Our target was a bacterial protein domain annotated as a TrfB transcriptional repressor, one of the proteins that bind DNA and turn genes down. The binder was a nanobody, a single antibody domain that reaches its target mostly through three loops, CDR1, CDR2 and CDR3. Residue numbers here run straight along each chain, not in an antibody numbering scheme.

Target sequence: MKKRLTERQFQEAIKGLDVGAQTLEIARGVLIDGKPQKEFATALGLSRGAISQAVNRVWAAHDERNLPAGYVRVSAILPEHRAFIVKKWAEDATKKRQHKK

Starting nanobody sequence: QVQLQESGGGLVQAGGSLRLSCAASGNTRSIYIMGWYRQAPGKEREFVASIFRSGTPNYADSVKGRFTISRDNAKNTVYLQMNSLKPEDTAVYYCAVLARRRDDPGSSVFYWGQGTQVTVSS

Computed backbone of the complex, before any changes:
């Protein structure tokens, strides 16, 4: 699944985001222009992981701004049985959103 | 569809400086990254520096603080100012550009120059 942004969405995602110019250029090339991430690894002398992380920092900022009303993103270290419950709750919430009338 | 011409290589003593130039011709509007790579005998080609059309530079760790990349978008030319040269900088330096494909804007292609020899003597 190919993640893409418009110029407007990109500018909104990066507003207030503390990232360097290199990250912004990589993310623009991939998310707006649709360039394969592999090409940036060669062009910049970076690992594929570093390229992926640069793209994901901008995408995550976009995703955060577009959370549905009443929803938040949480991150926690939990015992496995508790983590299973939290994952189930998250799955159920996602299914309810997809089936809204 | 893009042609590249490097210049500025040569022989220099350790601690010296050289300035490489690479002029692009042909479909230069499609170029969005220009850069320099080098290959020493018996070694793989390695990244040295590159620069986005915006002027944002990128450097290999081994050259940071010693090399400066710049570009002139009007002339479609990229420069590499190499200062404080060391014998380990000896290599063939290749100009390369990453350009948008005309028939598939979502993909890109590298064009490579012929290379210019840089030799740093101790």
């Amino acid at each position: 699944m190919k993640k893409r942004l418009t110029e407007r969405q990109f500018q909104e995602a990066i507003k207030g985001l503390d990232v360097g110019a290199q990250t912004l250029e990589i993310a623009r090339g991939v998310l707006i222009d649709g360039k394969p991430q592999k090409e940036f690894a060669t062009a910049l002398g970076l690992s594929r992981g570093a390229i992926s992380q640069a793209v994901n920092r901008v995408w995550a900022a976009h995703d955060e701004r577009n959370l549905p009303a009443g929803y938040v993103r949480v991150s926690a270290i939990l015992p496995e049985h508790r983590a299973f419950i939290v994952k189930k709750w998250a799955e159920d919430a996602t299914k309810k959103r997809q089936h809204k009338k | 569809q893009v042609q590249l011409q490097e210049s500025g290589g040569g022989l220099v003593q350790a601690g010296g400086s050289l300035r490489l130039s690479c002029a692009a011709s042909g479909n230069t509007r499609s170029i969005y990254i220009m850069g320099w790579y080098r290959q020493a005998p018996g070694k793989e080609r390695e990244f040295v520096a590159s620069i986005f059309r915006s002027g944002t530079p990128n450097y290999a760790d081994s050259v940071k603080g010693r090399f400066t990349i710049s570009r002139d978008n009007a002339k479609n030319t990229v420069y590499l100012q190499m200062n404080s040269l060391k014998p380990e900088d000896t290599a063939v330096y290749y100009c390369a550009v990453l350009a948008r494909r005309r028939d598939d804007p979502g993909s890109s292609v590298f064009y490579w120059g012929q290379g210019t020899q840089v030799t740093v003597s101790s």

The site on the target was made of helical stretches and a short loop, G34 to P36. It offered a greasy patch, with A21, I26, F40, A43 and L44, and around that sat charged and polar groups: the acids E25, D33 and E39, the base K35, and Q22 and T42.

In the starting pose, CDR1 put Y32 on K35 and F40, and I33 on F40 and A43. CDR2 laid F52 over E25, F40 and L44, while S54 and N58 hydrogen-bonded to E25 and Q22. In CDR3, S108 bonded to E39 and F110 packed against T42 and A43. From the framework, F47 packed on A43, L44 and G45, and Y37 bonded to the target's backbone.

A word of caution: every structure and every ranking I describe came out of a computer model, and nobody has yet checked any of it at the bench. Each mutant was compared with the baseline, meaning the best design up to that point.

We began in CDR2 with F52W, and this mutant ranked worse than the baseline. F52 had packed on E25, F40 and L44 of the target. For W52 the model gave no placement we could trust, so there were no new contacts to read. Tryptophan is larger than phenylalanine, and perhaps this interface had no room for it. The starting design stayed the baseline.

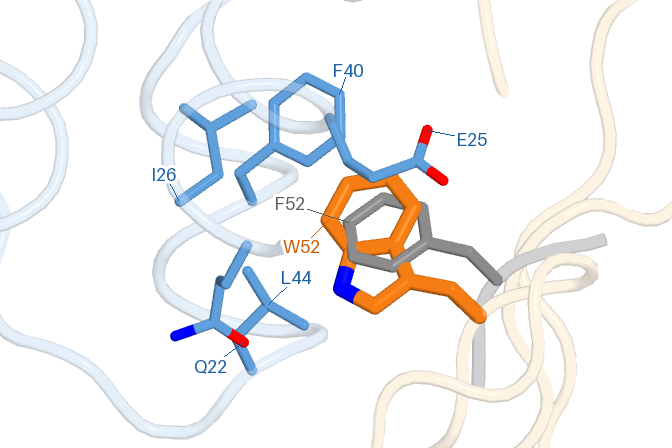
F52W in close-up, with the old side chain in gray, the new one in orange and target residues Q22, E25, I26, F40 and L44 in blue. Each close-up shows one of several predicted models, with close polar atoms joined by dashes; some don't hold up in repeat predictions, and the text doesn't count them.

Next came S107Q in CDR3, and its predicted binding was essentially unchanged. S107 had made only glancing contact with the target's E39, and Q107 found no lasting partner either. Elsewhere, T56 of the binder lost its packing on E25. The likely reason for the flat result is that S107 had little to lose. With no gain, the baseline was kept.

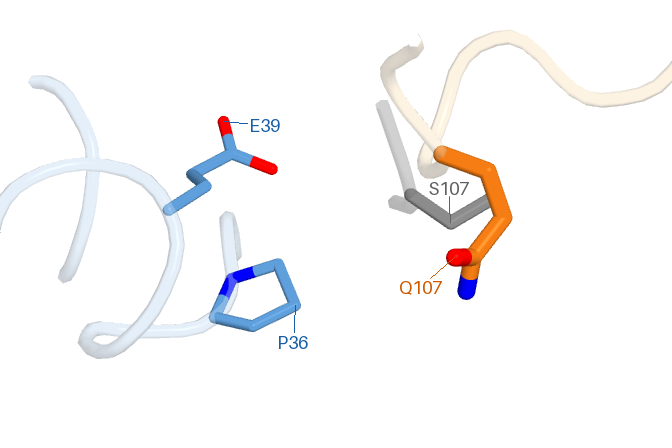
S107Q in close-up, beside P36 and E39 of the target.

The third mutant combined F52L and T56I in CDR2 with F110H in CDR3, and it was a large predicted loss. In the baseline, F52 covered E25, F40 and L44, T56 sat on A21 and E25, and F110 rested on T42 and A43. None of the three replacements could be placed reliably. Two of the mutations removed a phenylalanine ring from a greasy surface, which may have hurt, but the trial couldn't separate the three. The baseline didn't move.

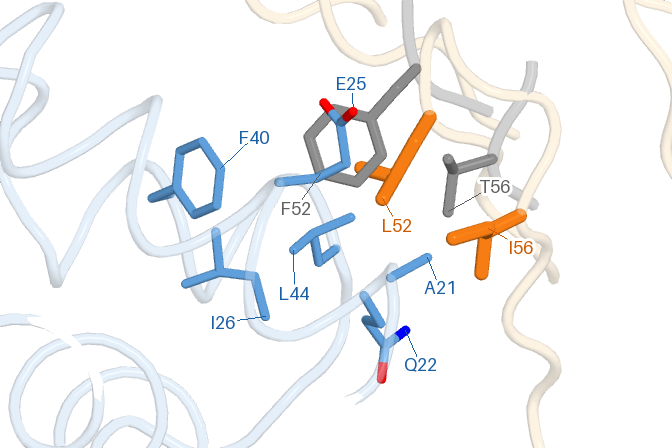
F52L and T56I in close-up, near A21, Q22, E25, I26, F40 and L44 of the target.

Then we looked at Y32L in CDR1 together with G106S and S107N in CDR3. Predicted binding was far weaker. Y32 had packed on K35 and F40, whereas G106 only brushed the G34 to P36 loop and S107 only brushed E39. The mutant's pose was too uncertain to show what replaced them. Leucine is greasy but has no aromatic ring, and that could matter beside F40, though the loss belonged to all three mutations together. The baseline stood.

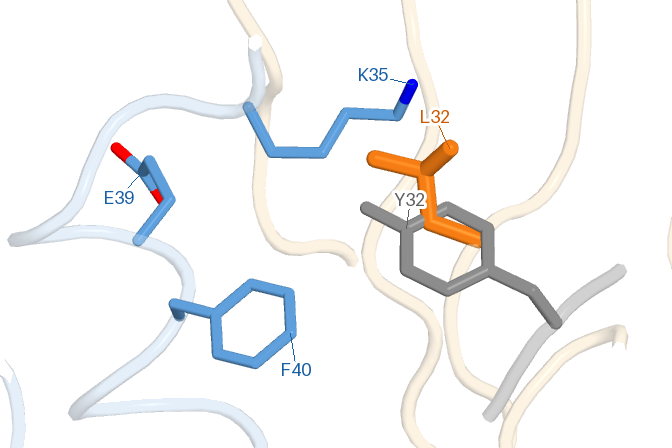
Y32L in close-up, with K35, E39 and F40 of the target.

The following mutant carried Y32T, G106S and S108K, and it too ranked far worse. S108 had held E39 through both its backbone and its side chain. A lysine there might look attractive opposite an acid, yet the model settled on no dependable position for K108, or for T32 and S106. Threonine, like leucine, lacks the ring of Y32, which is one possible reason. Which mutation did the damage remained open, and the baseline was retained.

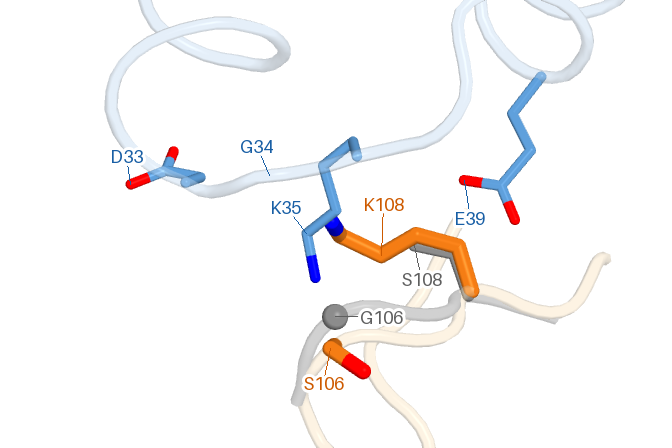
S108K and G106S laid onto the baseline's pose, with D33, G34, K35 and E39 of the target.

Back at position 107, now with S107D alone, the mutant ranked worse. The serine had lightly touched E39. D107 had no trustworthy pose, but it brought a negative charge into the neighborhood of an acid, and repulsion is a plausible reason for the loss. The uncharged glutamine tried earlier at this position had cost nothing noticeable. We kept the baseline as it was.

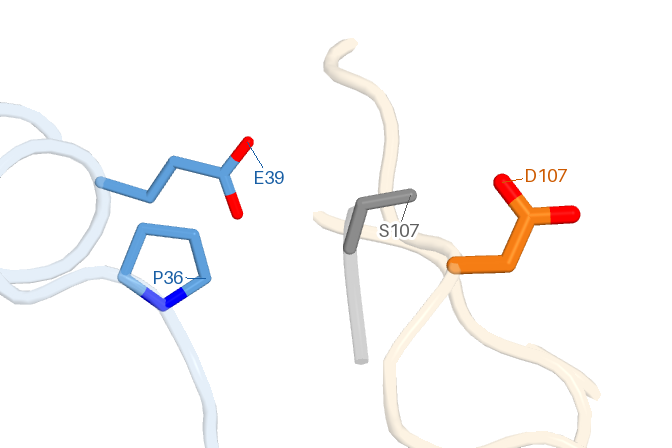
S107D in close-up, beside P36 and E39 of the target.

Another triple followed: N58H in CDR2, with S107T and F110Y in CDR3. It gave a predicted loss. N58 had hydrogen-bonded to Q22 and packed on L44, S107 had grazed E39, and F110 had covered T42 and A43. Tyrosine keeps an aromatic ring at 110 and adds a hydroxyl, so this was a fairly gentle change there. With no reliable placement for any of the new side chains, the contacts couldn't explain the result or point to one mutation. The baseline carried on.

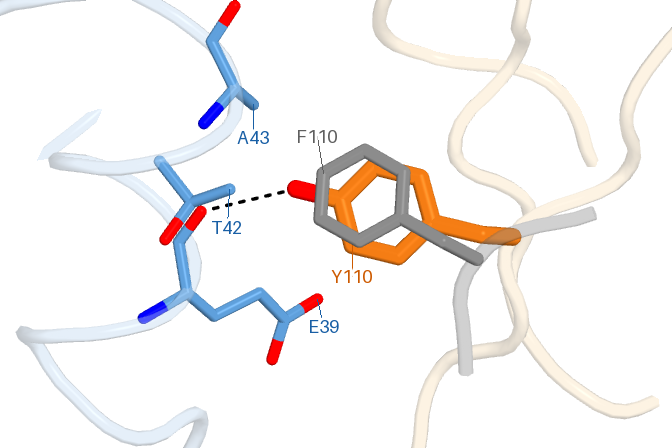
F110Y in close-up, with E39, T42 and A43 of the target.

S54A was a single mutation in CDR2, and predicted binding came out weaker. The side chain of S54 had hydrogen-bonded to E25 on the target. Alanine's side chain cannot make a hydrogen bond, so losing that link is the simplest inference, even though A54 itself wasn't confidently placed. The baseline kept its serine.

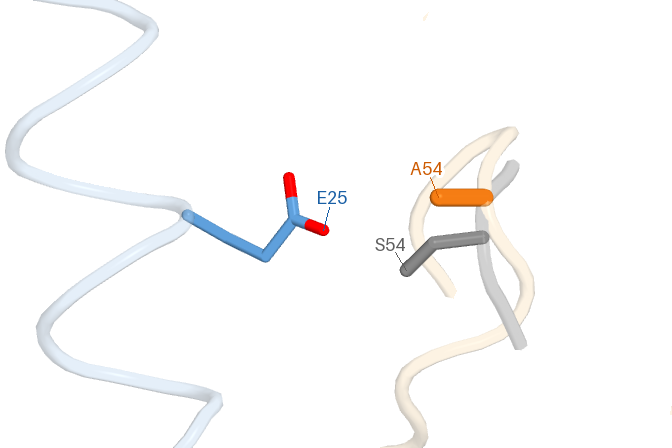
S54A in close-up, beside E25 of the target.

Two residues further along CDR2 we tried T56V, and this mutant ranked better. V56 packed on the same pair as T56 had, A21 and E25, and elsewhere L98 of CDR3 picked up packing on E39. The threonine's hydroxyl had made no hydrogen bond to the target, so a greasier side chain of similar size may simply have suited A21 better. T56V was carried forward as the new baseline.

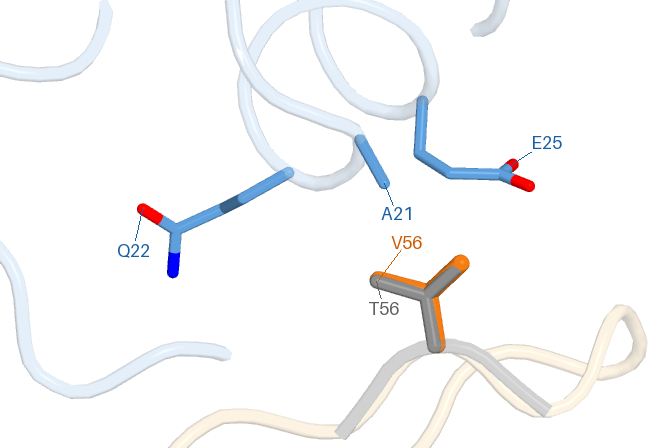
T56V in close-up, with A21, Q22 and E25 of the target.

On that background we combined Y32W, N58F and S108Y, one mutation in each CDR. The mutant ranked worse. Here the contacts could be read, and many looked richer. W32 packed on F40 as well as K35, and F58 spread over Q22, I26, L44 and L46. On the other side of the ledger, N58's hydrogen bond to Q22 was gone, and Y108 packed on K35 and P36 where S108 had bonded to E39. V56 and P57 both gained contact with Q22. So the contact picture didn't explain the loss, and no single mutation could be blamed. The T56V design remained the baseline.

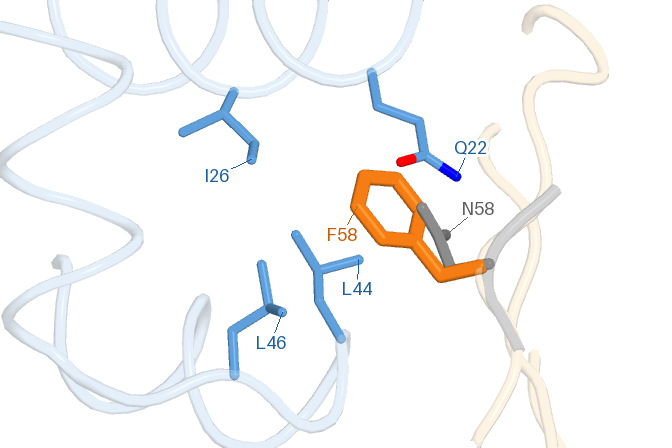
N58F in close-up, among Q22, I26, L44 and L46 of the target.

We then repeated F52W, this time with V56 in place, and again it ranked worse. Now the tryptophan had a clear pose. It kept F52's packing on E25, F40 and L44, added I26, and hydrogen-bonded to Q22. Its surroundings shifted, though. N58 packed on Q22 and no longer on L44, S108 lost its side-chain hydrogen bond to E39, and Y37 lost its bond to the backbone of T42. One inference is that the larger side chain gained contacts of its own at its neighbors' expense. The baseline was unchanged.

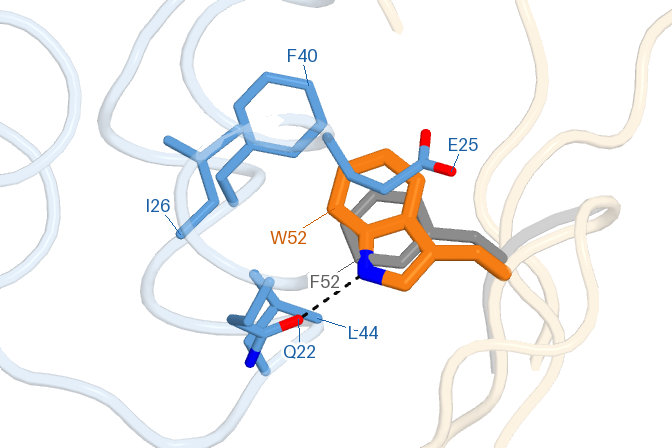
F52W on the T56V background, with Q22, E25, I26, F40 and L44 of the target.

The next mutant held R101G, R102S and F110H, all in CDR3, and it was a large predicted loss. Neither arginine had touched the target steadily, and neither did its replacement. F110 had packed on T42 and A43, while H110 reached only T42. N58 also traded its packing on L44 for a hydrogen bond to that residue's backbone. Histidine is more polar than phenylalanine, which may suit A43 poorly, but the arginine changes were never tested apart from it. The baseline held.

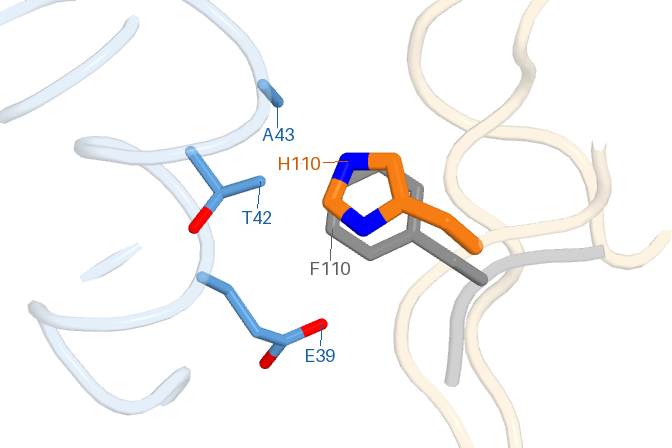
F110H in close-up, with E39, T42 and A43 of the target.

After that came F52W again, joined by N58S in CDR2 and S108L in CDR3. This mutant ranked far better. W52 made the same contacts as in the single mutant: a hydrogen bond to Q22, and packing on E25, I26, F40 and L44. S58 gave up N58's bond to Q22 and used its side chain to bond to the backbone of L44. L108 exchanged the hydrogen bonds to E39 for packing on K35, P36, E39 and F40. Y32 gained a hydrogen bond to D33, I33 reached L44, and V56 reached Q22, while Y37 lost its bond to T42. Perhaps the smaller serine at 58 left more room for the tryptophan. The gain belonged to the trio, and all three mutations went into the new baseline.

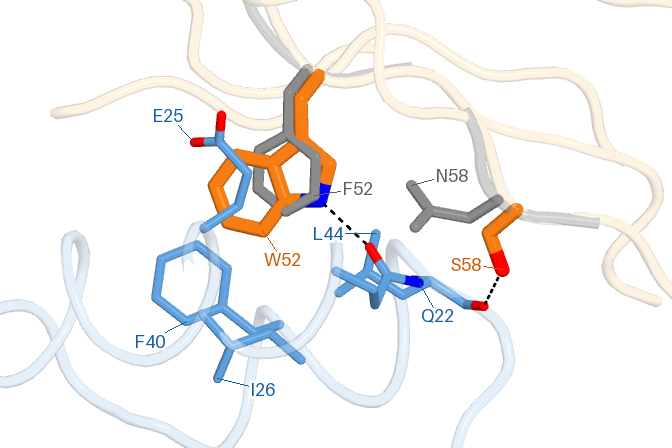
F52W and N58S in close-up, with Q22, E25, I26, F40 and L44 of the target.

From there we tried I33V in CDR1, W52H in CDR2 and F110V in CDR3, and predicted binding fell sharply. I33 had packed on F40, A43 and L44, W52 had its broad set of contacts, and F110 now covered E39, T42 and A43. No replacement was placed with any certainty. All three were smaller than what they replaced, so a thinner greasy contact is a reasonable guess, with the share of each unknown. The baseline was left alone.

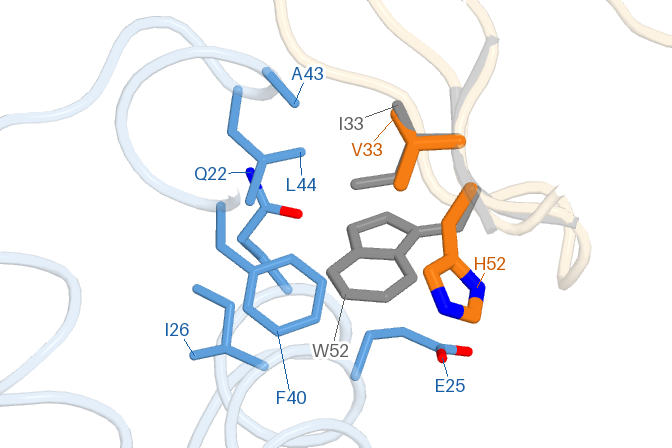
W52H and I33V laid onto the baseline's pose, with Q22, E25, I26, F40, A43 and L44 of the target.

Y32I came next, by itself, and the mutant ranked far worse. In this baseline Y32 hydrogen-bonded to D33 and packed on D33, K35 and F40. I32 held no steady contact at all. Y37 recovered its bond to T42's backbone, but R100 now sat near K35, two positive charges close together. Isoleucine has neither a ring nor a hydroxyl, which likely explains much of the loss. Tyrosine stayed in the baseline.

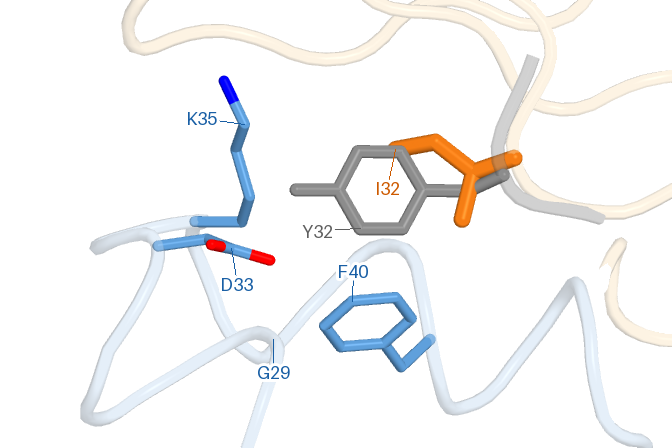
Y32I in close-up, with G29, D33, K35 and F40 of the target.

The same Y32I was then joined by G106R and S107G in CDR3, and this was another large predicted loss. G106 and S107 had only skimmed the loop around K35 and P36. The new side chains had no dependable pose. Since Y32I alone had already ranked far worse, it probably contributed here, but the effects of R106 and G107 couldn't be isolated. The baseline survived intact.

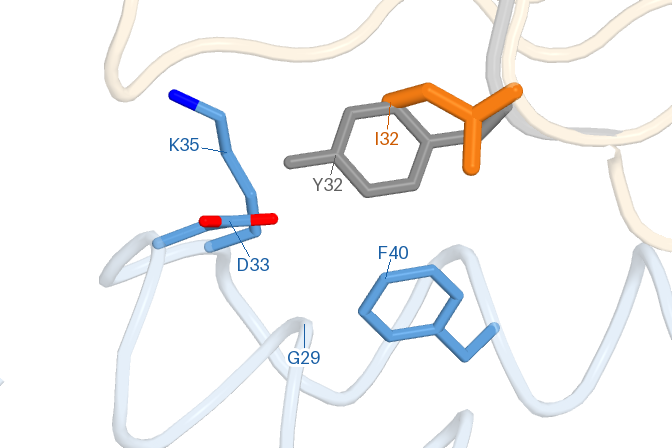
Y32I, from the mutant that also carried G106R and S107G, laid onto the baseline's pose beside G29, D33, K35 and F40 of the target.

One more single mutation at this position, Y32R, also gave far weaker predicted binding. Arginine could in principle pair with D33, but K35 is close by and carries the same positive charge. The model offered no firm placement for R32. What arginine shares with isoleucine is the missing aromatic ring, and that is the more economical inference. Y32 was kept in the baseline.

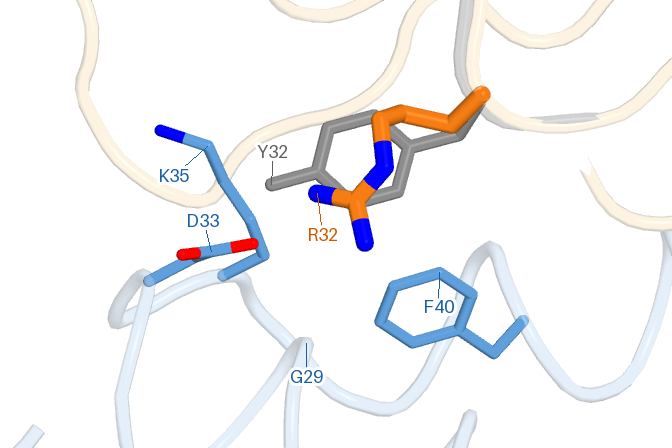
Y32R laid onto the baseline's pose, with G29, D33, K35 and F40 of the target.

We turned to CDR3 with R100K, S107M and F110S together, and the mutant ranked far worse. R100 had packed on K35, S107 had barely grazed K35 and P36, and F110 had lain across E39, T42 and A43. None of the three new side chains had a reliable position. Serine is small and polar, so losing the phenylalanine ring is one likely contributor, though not a proven one. The baseline did not change.

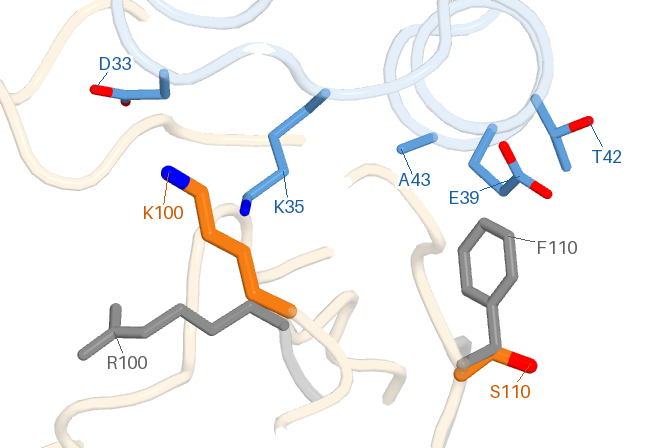
F110S and R100K laid onto the baseline's pose, with D33, K35, E39, T42 and A43 of the target.

L108S then put the original serine back in CDR3, and the mutant ranked worse. L108 had packed on K35, P36, E39 and F40, while S108 only skirted P36 and E39. Y32 lost its hydrogen bond to D33, and P105 lost its backbone bond to K35, although Y37 regained T42. A small polar side chain covers less of this greasy surface, which fits the loss. The baseline kept its leucine.

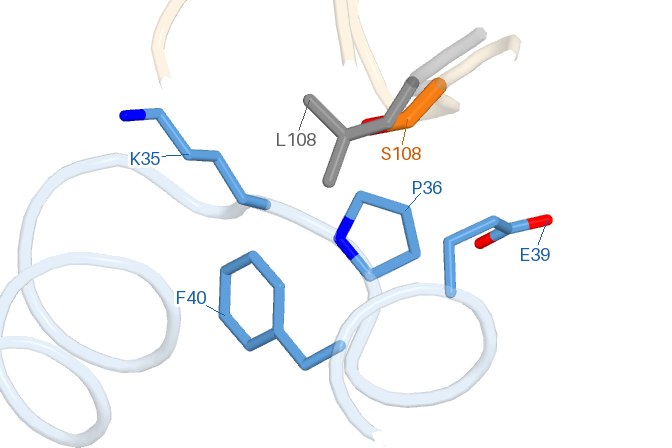
L108S in close-up, with K35, P36, E39 and F40 of the target.

That was the last trial, so the best design overall was the F52W, N58S and S108L mutant built on T56V. With those four mutations, it ranked far better than the starting nanobody.

Final nanobody sequence: QVQLQESGGGLVQAGGSLRLSCAASGNTRSIYIMGWYRQAPGKEREFVASIWRSGVPSYADSVKGRFTISRDNAKNTVYLQMNSLKPEDTAVYYCAVLARRRDDPGSLVFYWGQGTQVTVSS

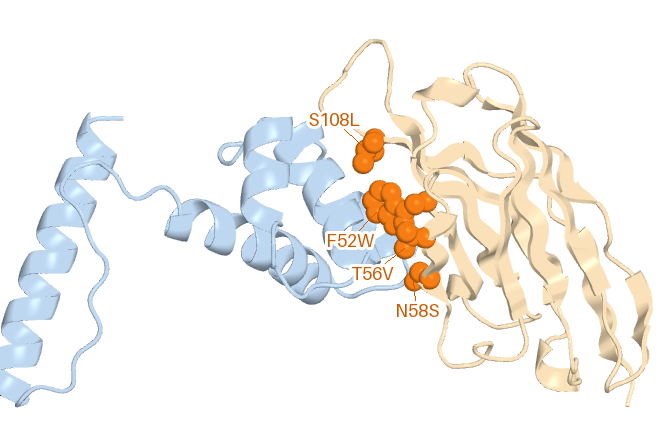
The whole final complex, with the target in pale blue, the binder in pale orange and the side chains that differ from the start shown as orange spheres.

So what did this target want from a binder, as far as the predictions go? Most clearly, they favored a tyrosine at 32, where it could pack on K35 and F40 and bond to D33. Isoleucine and arginine each ranked far worse alone, and tryptophan was tried only in company. At 54 they favored a small side chain able to hydrogen-bond to E25, since alanine lost ground. At 56 they favored compact, greasy valine against A21; isoleucine failed only as part of a triple, so it remains unresolved.

Position 52 favored a broad aromatic, but with a condition. Tryptophan lost twice by itself and was part of a large gain only alongside S58 and L108. Leucine at 108 was supported by its own reversal to serine, at least in the final background. Serine at 58 was never tested alone, so its share is unknown.

At 110, phenylalanine over T42 and A43 looked worth keeping. Every mutant that replaced it lost, but always with other mutations present. I33, packed on F40, A43 and L44, deserves the same tentative respect. Position 107, at the edge, tolerated glutamine, but the predictions advised against a negative charge there, near E39.

In short, the predictions favored greasy and aromatic side chains over the F40, A43 and L44 patch, with hydrogen bonds to D33, Q22 and E25 around it. They also suggested that a bigger side chain, or a longer list of contacts, should not be trusted until its neighbors have been considered too.